The target is an HSR domain-containing protein.

Target sequence: MNVHEEIERLKYQMKLMRTIISKDEFPFYLFLLDHDFTEQQTRALHDVLYILNHRMKGTAAARDEHSISFYNAKVADIKLRNSLFSSPNHPLFSDAPPSYREFAAYASAVVPQDVNPDYLLMALNNQGVYPELCQLLLSQK

Starting antibody Fv, numbered sequentially along each chain: VH: QVQLVQSGAEVKKPGASVKVSCKAFGYTFTSYYIHWVRQAPGQGLEWVGWIDPSKGETNYAQKFQGRVTMTRDTSISTAYMELSRLRSDDTAVYYCARSDTFLIDFDIWGQGTMVTVSS VL: DIQMTQSPSSVSASVGDRVTIACRASESIGNALNWYQQRPGKAPQLLIYAARLLESGVPSRFSGSGSGTDFTLTINSLQPEDFATYYCQQGEKLPATFGGGTKLEIK

Backbone model:
């Protein structure tokens, strides 16, 4: 067993898999690969998007006790997993509509440093990952 | 188009007060914070405080607590900073600057108001 | 209060040079680090927010990097209009605090 040989084999297999993936269908997954996202970085990005999407939809939807409890549990879990957002009254968890500048700042704190927030939003939108949120944020810049 | 326009230069004696105005153009005044930052001649930048124009809520740097008052008039989109009991080391250019409510970054600055305190 | 230490205090450089300016925070500020340019007799202008994000209208020869406590502003291929004073500023908590400035002068 040679760790170096296994890593090179895995690199080759990943290169093959990348050539199979359609750019038209999976632009966000290819974006993650192109920028070497870790699983933790991808999860943190989804956490930010989830909260901002919830804020975009506003308080008119899902006001029953179960929906409120589920959201509050999600917020608590995000704060536990990511110290960047754990402070009391962090603006991410406000009731205000989301803004592009705050998304760009939050995303850049949790994703690889070479990632451009505009191209990230375009990749998300083109794959249908939170498309209404992505379109709103892109219209604000 | 988006800009902050400040009142003109002031010359004051020690012990007096000064009130500087900052009028906003081209954006919704109540949607952004207004900060005040000063710069003594040949020196760096020092934060004085901020005001939330929608609520009138303020926050002052400890150094200025008790001597500074920040107010606003939303009907004319204008913020004010008043500094009392002036000393010679209060001589500086006083800037107003805008930030959004999510980040503490100053994307628009006024042109500055020179306040000279001379004995 | 979070203290911001900026270095060097001055740099002499020629048009076309690459210049790097450092900024250090006394405690972690995540990516809440902003860079400003101030030309003589003018108000500061925001160049970079959130450590690396270019403000609208800022030329791509400006770039920022860093997180936590150590940050860098880089200016590639200096232009005549870039000779100014540069300030870093932390936006993590109040009071907002600035570095001491770096004066960039023509050699």
């Amino acid at each position: 067993m040679n760790v170096h040989e296994e890593i090179e084999r895995l690199k080759y297999q990943m290169k093959l898999m990348r050539t199979i993936i359609s750019k038209d269908e999976f632009p966000f997954y290819l974006f993650l690969l192109d920028h070497d996202f870790t699983e933790q970085q991808t999860r943190a990005l989804h956490d930010v998007l989830y909260i901002l999407n919830h804020r975009m939809k506003g308080t008119a939807a899902a006001r029953d006790e179960h929906s409120i409890s589920f959201y509050n549990a999600k917020v608590a879990d995000i704060k536990l997993r990511n110290s960047l957002f754990s402070s009391p009254n962090h603006p991410l968890f406000s009731d205000a509509p989301p803004s592009y500048r705050e998304f760009a700042a939050y995303a850049s704190a949790v994703v690889p440093q070479d990632v451009n927030p505009d191209y990230l939003l375009m990749a998300l939108n083109n794959q249908g990952v939170y498309p209404e949120l992505c379109q709103l944020l892109l219209s604000q810049k | 188009q988006v800009q902050l326009v400040q009142s003109g230069a002031e010359v004051k004696k020690p012990g007096a007060s000064v009130k500087v105005s900052c009028k906003a153009f081209g954006y919704t005044f109540t949607s952004y914070y207004i900060h005040w930052v000063r710069q003594a001649p040949g020196q760096g930048l020092e934060w004085v405080g901020w005001i939330d124009p929608s609520k009138g809520e303020t926050n002052y740097a400890q150094k200025f607590q008790g001597r500074v008052t920040m107010t606003r008039d939303t009907s004319i989109s204008t913020a004010y900073m008043e500094l009392s009991r002036l000393r010679s080391d209060d001589t500086a250019v006083y800037y107003c600057a805008r930030s959004d409510t999510f980040l503490i970054d100053f994307d628009i600055w006024g042109q500055g108001t020179m306040v000279t305190v001379s004995s | 209060d979070i203290q911001m230490t900026q270095s060097p205090s001055s740099v002499s450089a020629s048009v076309g040079d690459r210049v790097t300016i450092a900024c250090r925070a006394s405690e972690s500020i995540g990516n809440a680090l902003n860079w400003y340019q101030q030309r003589p007799g003018k108000a500061p202008q925001l160049l970079i927010y959130a450590a690396r994000l270019l403000e609208s209208g800022v030329p791509s020869r400006f770039s920022g990097s860093g997180s936590g406590t150590d940050f860098t502003l880089t200016i590639n291929s200096l232009q005549p209009e870039d000779f100014a004073t540069y300030y870093c500023q932390q936006g993590e908590k109040l009071p907002a605090t600035f570095g001491g400035g770096t004066k960039l002068e023509i050699k």

The structures and effects described here are a model's predictions, plausible but untested by experiment.

The first step is VL Y49W, at a framework tyrosine that lies against target R101. The variant is predicted to bind far more tightly and becomes the parent sequence. The tryptophan keeps R101 and also reaches target Y100 and A104, while VH D100 gains a hydrogen bond to target S99. The larger ring probably covers more of this helix, and it may also help settle CDR-H3 against the target.

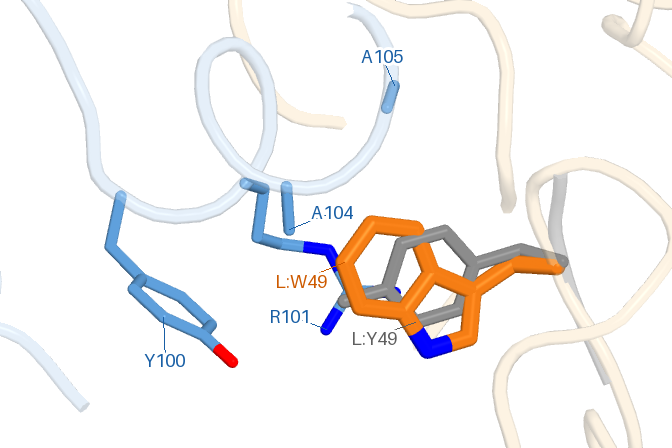
VL Y49W, with the old side chain in gray, the new one in orange, and target Y100, R101, A104 and A105 in blue. Here and below, any dashes link polar atoms that lie close in one sampled model; a bond that most other predictions lack is treated as absent in the text.

VL R52G removes a CDR-L2 arginine that rests on target S108 and Q113 and hydrogen-bonds to the backbone of Q113 and V115. This replacement underperforms in silico, so the arginine stays. Glycine makes no lasting contact, and the likely cost is the lost hold on that target loop.

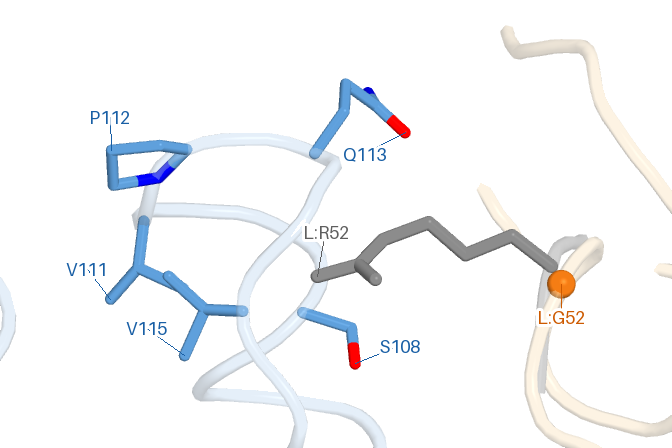
VL R52G beside target S108, Q113 and V115.

In CDR-L1, VL N31I replaces an asparagine that hydrogen-bonds to target S108 and the backbone of A105, and also touches A109. Predicted binding is much weaker, and the parent sequence is kept. The model cannot place this variant reliably, so there are no new contacts to read. Presumably a branched hydrocarbon fits poorly where an amide met polar partners.

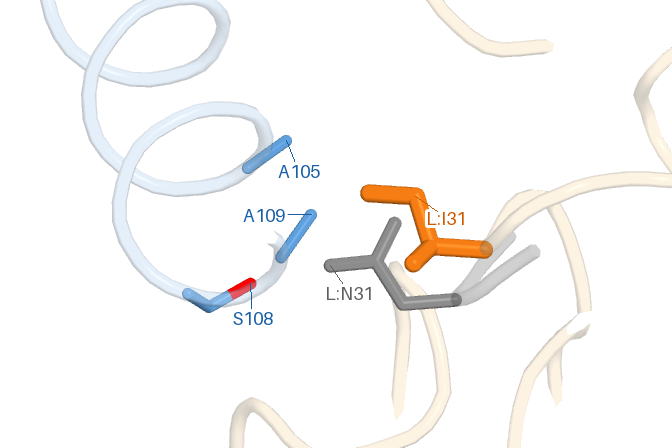
VL N31I with target A105, S108 and A109.

Next, VL L53Y changes a CDR-L2 leucine nestled among target A104, S108 and P117. It is predicted to impair binding severely and is dropped. No dependable arrangement of the complex emerges, but a reasonable guess is that the long, rigid tyrosine overfills a space suited to leucine.

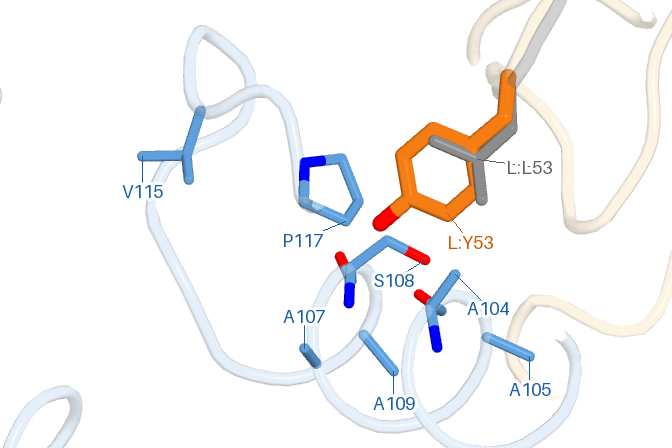
VL L53Y laid onto the parent's pose, with target residues including A104, S108 and P117.

VH F102Y adds a hydroxyl to the CDR-H3 phenylalanine that contacts target R55, P91, A96, S99 and E102. The variant is expected to bind more weakly and is set aside. Tyrosine keeps most of the packing and adds hydrogen bonds to target R55 and the backbone of P97, so the contacts do not explain the loss. Perhaps those bonds fail to repay the cost of taking the hydroxyl out of water.

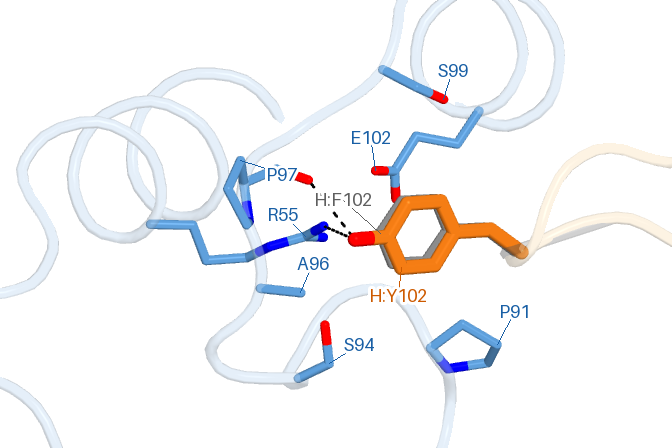
VH F102Y among target R55, P91, A96, P97, S99 and E102.

VL N31K returns to the asparagine that engages target A105, S108 and A109. In silico it underperforms the parent sequence by a wide margin and is discarded. As with isoleucine, the model finds no convincing way to dock it. Lysine can donate hydrogen bonds, but it is probably too long to reproduce the amide's geometry, and it brings a charge close to the helix.

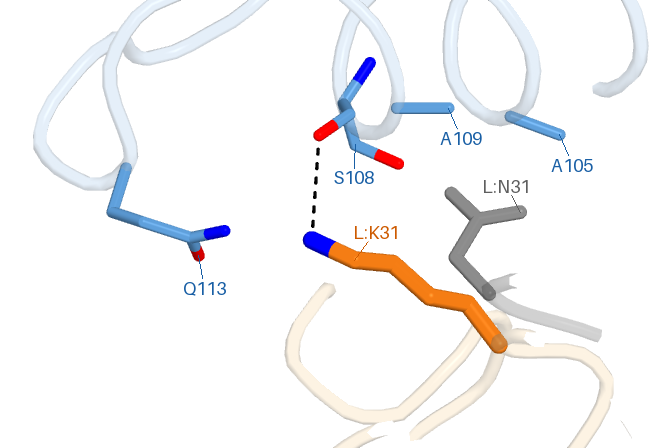
VL N31K with target A105, S108, A109 and Q113.

One residue away, VL G30F puts a ring on a glycine that has no stable contact with the target. This replacement is predicted to improve binding and joins VL Y49W in the parent sequence. The phenylalanine lies against target S83 and L84. It seems to extend the interface onto a loop where the leucine offers a hydrophobic partner.

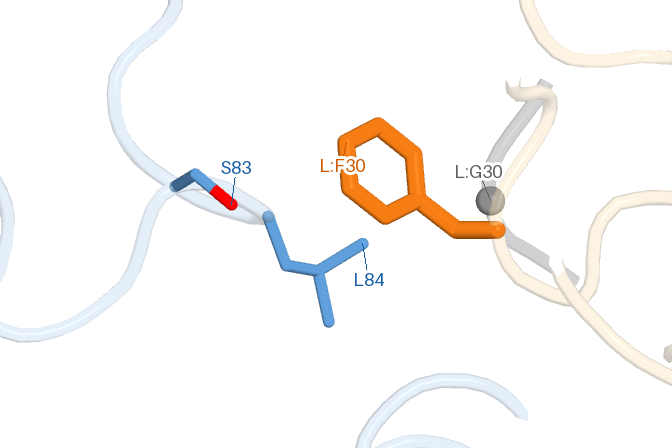
VL G30F next to target S83 and L84.

VH F102Q trades the ring that spans target R55, P91, A96, S99 and E102 for a flexible amide. The variant outperforms in silico and is carried forward. Glutamine touches less of the target, retaining P91 and E102, but it forms a hydrogen bond to S94. This fairly polar patch may suit a slim, neutral hydrogen-bonding group better than an aromatic ring.

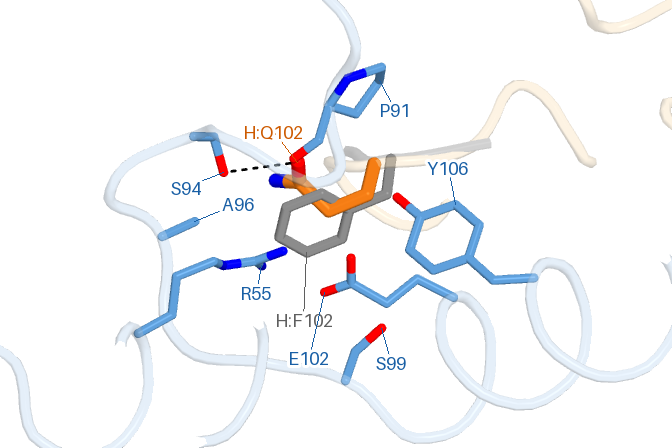
VH F102Q among target R55, P91, S94, A96, S99 and E102.

VH Q102E then turns that amide, bonded to target S94 and lying against P91 and E102, into a carboxylate. The model predicts much weaker binding, and glutamine is retained. The same contacts survive, but the new negative charge sits close to target E102. Since the shape hardly changes, repulsion is the likeliest cause.

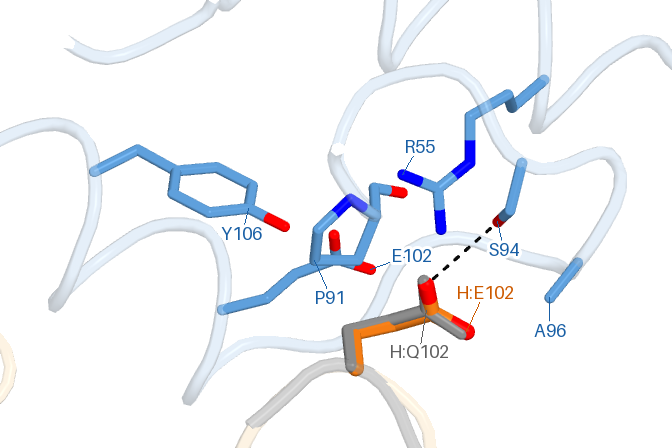
VH Q102E with target P91, S94 and E102.

Back in CDR-L2, VL E55Y replaces a glutamate that forms a salt bridge with target R101. This step is predicted to impair binding and is not kept. Tyrosine only grazes the arginine, which apparently does little to make up for the lost charge pair.

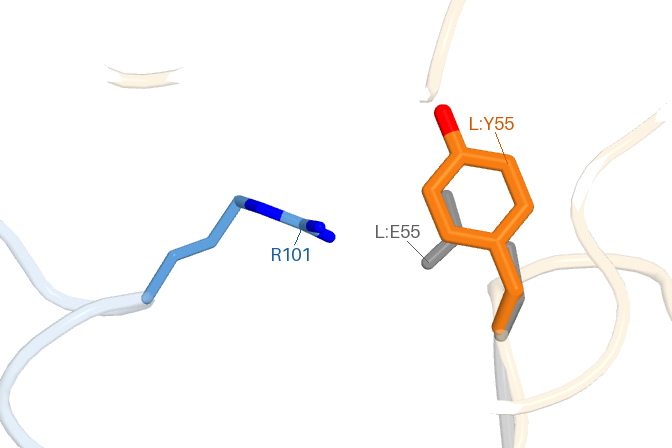
VL E55Y beside target R101.

VH Q102Y places tyrosine where the current parent's glutamine meets target P91, S94 and E102. It underperforms heavily in silico, leaving the parent sequence unchanged. The ring contacts target P91, A96, S99 and E102 and bonds to the backbone of P97, but the S94 bond is gone, which may account for part of the loss. The size of the drop fits the earlier ordering, with tyrosine behind phenylalanine and phenylalanine behind glutamine.

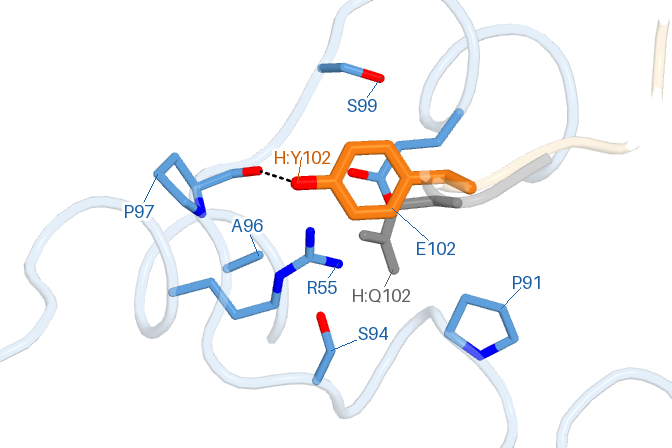
VH Q102Y among target P91, S94, A96, P97, S99 and E102.

With VL N31V, a small hydrophobic residue replaces the asparagine that bonds to target A105 and S108 and touches A109. The variant is predicted to bind more weakly, so asparagine remains. Valine keeps the A109 contact but loses the hydrogen bonds. Its smaller size may be why it does less harm than isoleucine or lysine.

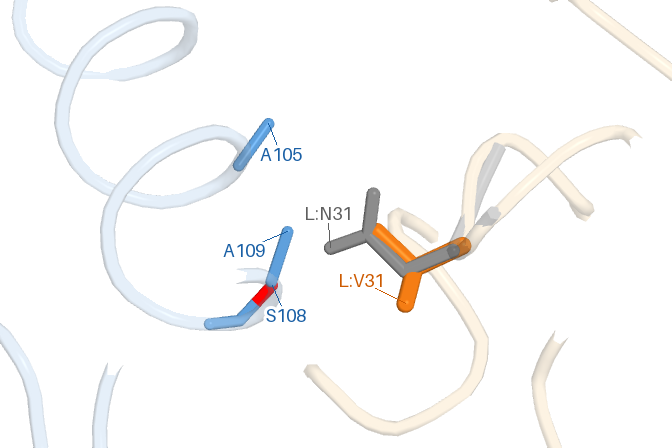
VL N31V with target A105, S108 and A109.

VL A50W enlarges a CDR-L2 alanine that sits against target A105. Modelled binding is greatly impaired, and the replacement is rejected. The complex has no trustworthy placement to inspect. Two alanines in contact imply a close approach, which probably leaves no room for an indole.

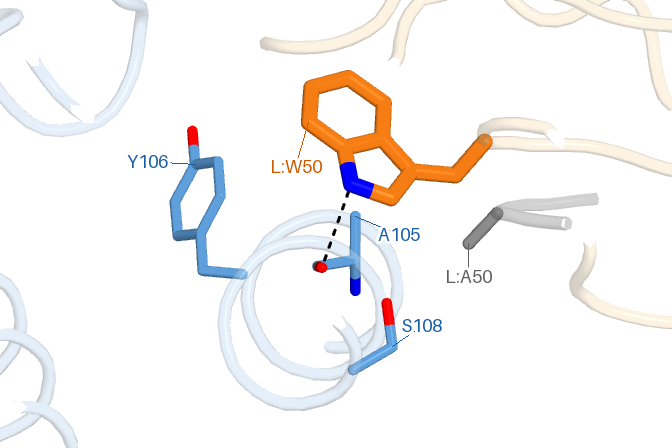
VL A50W with target A105, Y106 and S108.

VL R52L puts leucine in place of the arginine that lies on target S108 and bonds to the backbone of Q113 and V115. It underperforms in silico and is not adopted. Leucine just brushes Q113, and target S108 also loses its hydrogen bond from VL N31 and its packing with VL L53. Taken with the glycine result, this suggests that arginine's reach and hydrogen-bond donors are what hold the loop.

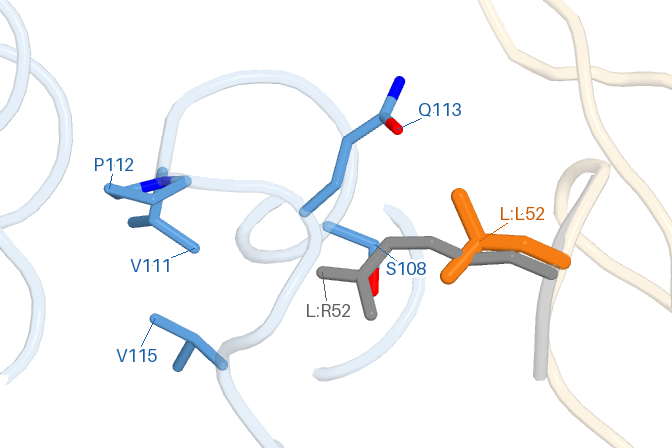
VL R52L beside target S108, Q113 and V115.

The best design of the series carries VL G30F/Y49W and VH F102Q. Its interface is modelled with confidence, and it is predicted to bind far more tightly than the start.

Final sequence: VH: QVQLVQSGAEVKKPGASVKVSCKAFGYTFTSYYIHWVRQAPGQGLEWVGWIDPSKGETNYAQKFQGRVTMTRDTSISTAYMELSRLRSDDTAVYYCARSDTQLIDFDIWGQGTMVTVSS VL: DIQMTQSPSSVSASVGDRVTIACRASESIFNALNWYQQRPGKAPQLLIWAARLLESGVPSRFSGSGSGTDFTLTINSLQPEDFATYYCQQGEKLPATFGGGTKLEIK

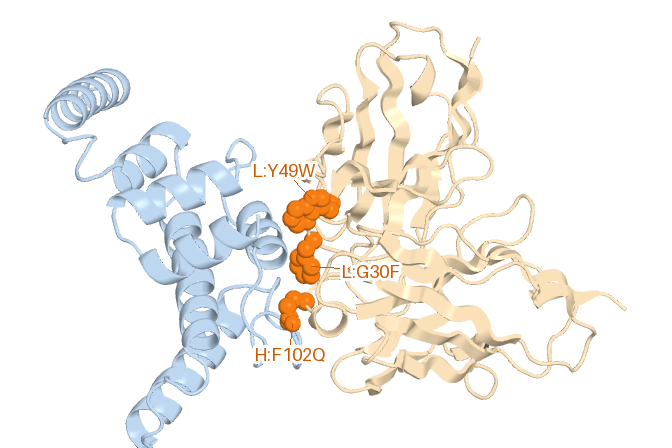
The whole final complex, with the target in pale blue, the binder in pale orange, and the side chains that differ from the start as orange spheres.

The predictions favor a binder built around the target helix from Y100 to A109. Target R101 is best met by acidic partners at VL E55 and VH D105, with packing from VH D100, VH L103 and a broad aromatic at VL W49. Farther along the helix, the preference is for a close fit: a small residue at VL A50, an aliphatic one at VL L53, and a short hydrogen-bonding amide at VL N31.

On the surrounding loops, the model favors arginine at VL 52 for the backbone of target Q113 and V115, a hydrophobic ring at VL 30 for target S83 and L84, and neutral glutamine at VH 102 for target S94. It argues against bulky rings at VL 50 and 53, against giving up the polar contacts of VL 31, 52 and 55, and against tyrosine or a negative charge at VH 102, next to target E102.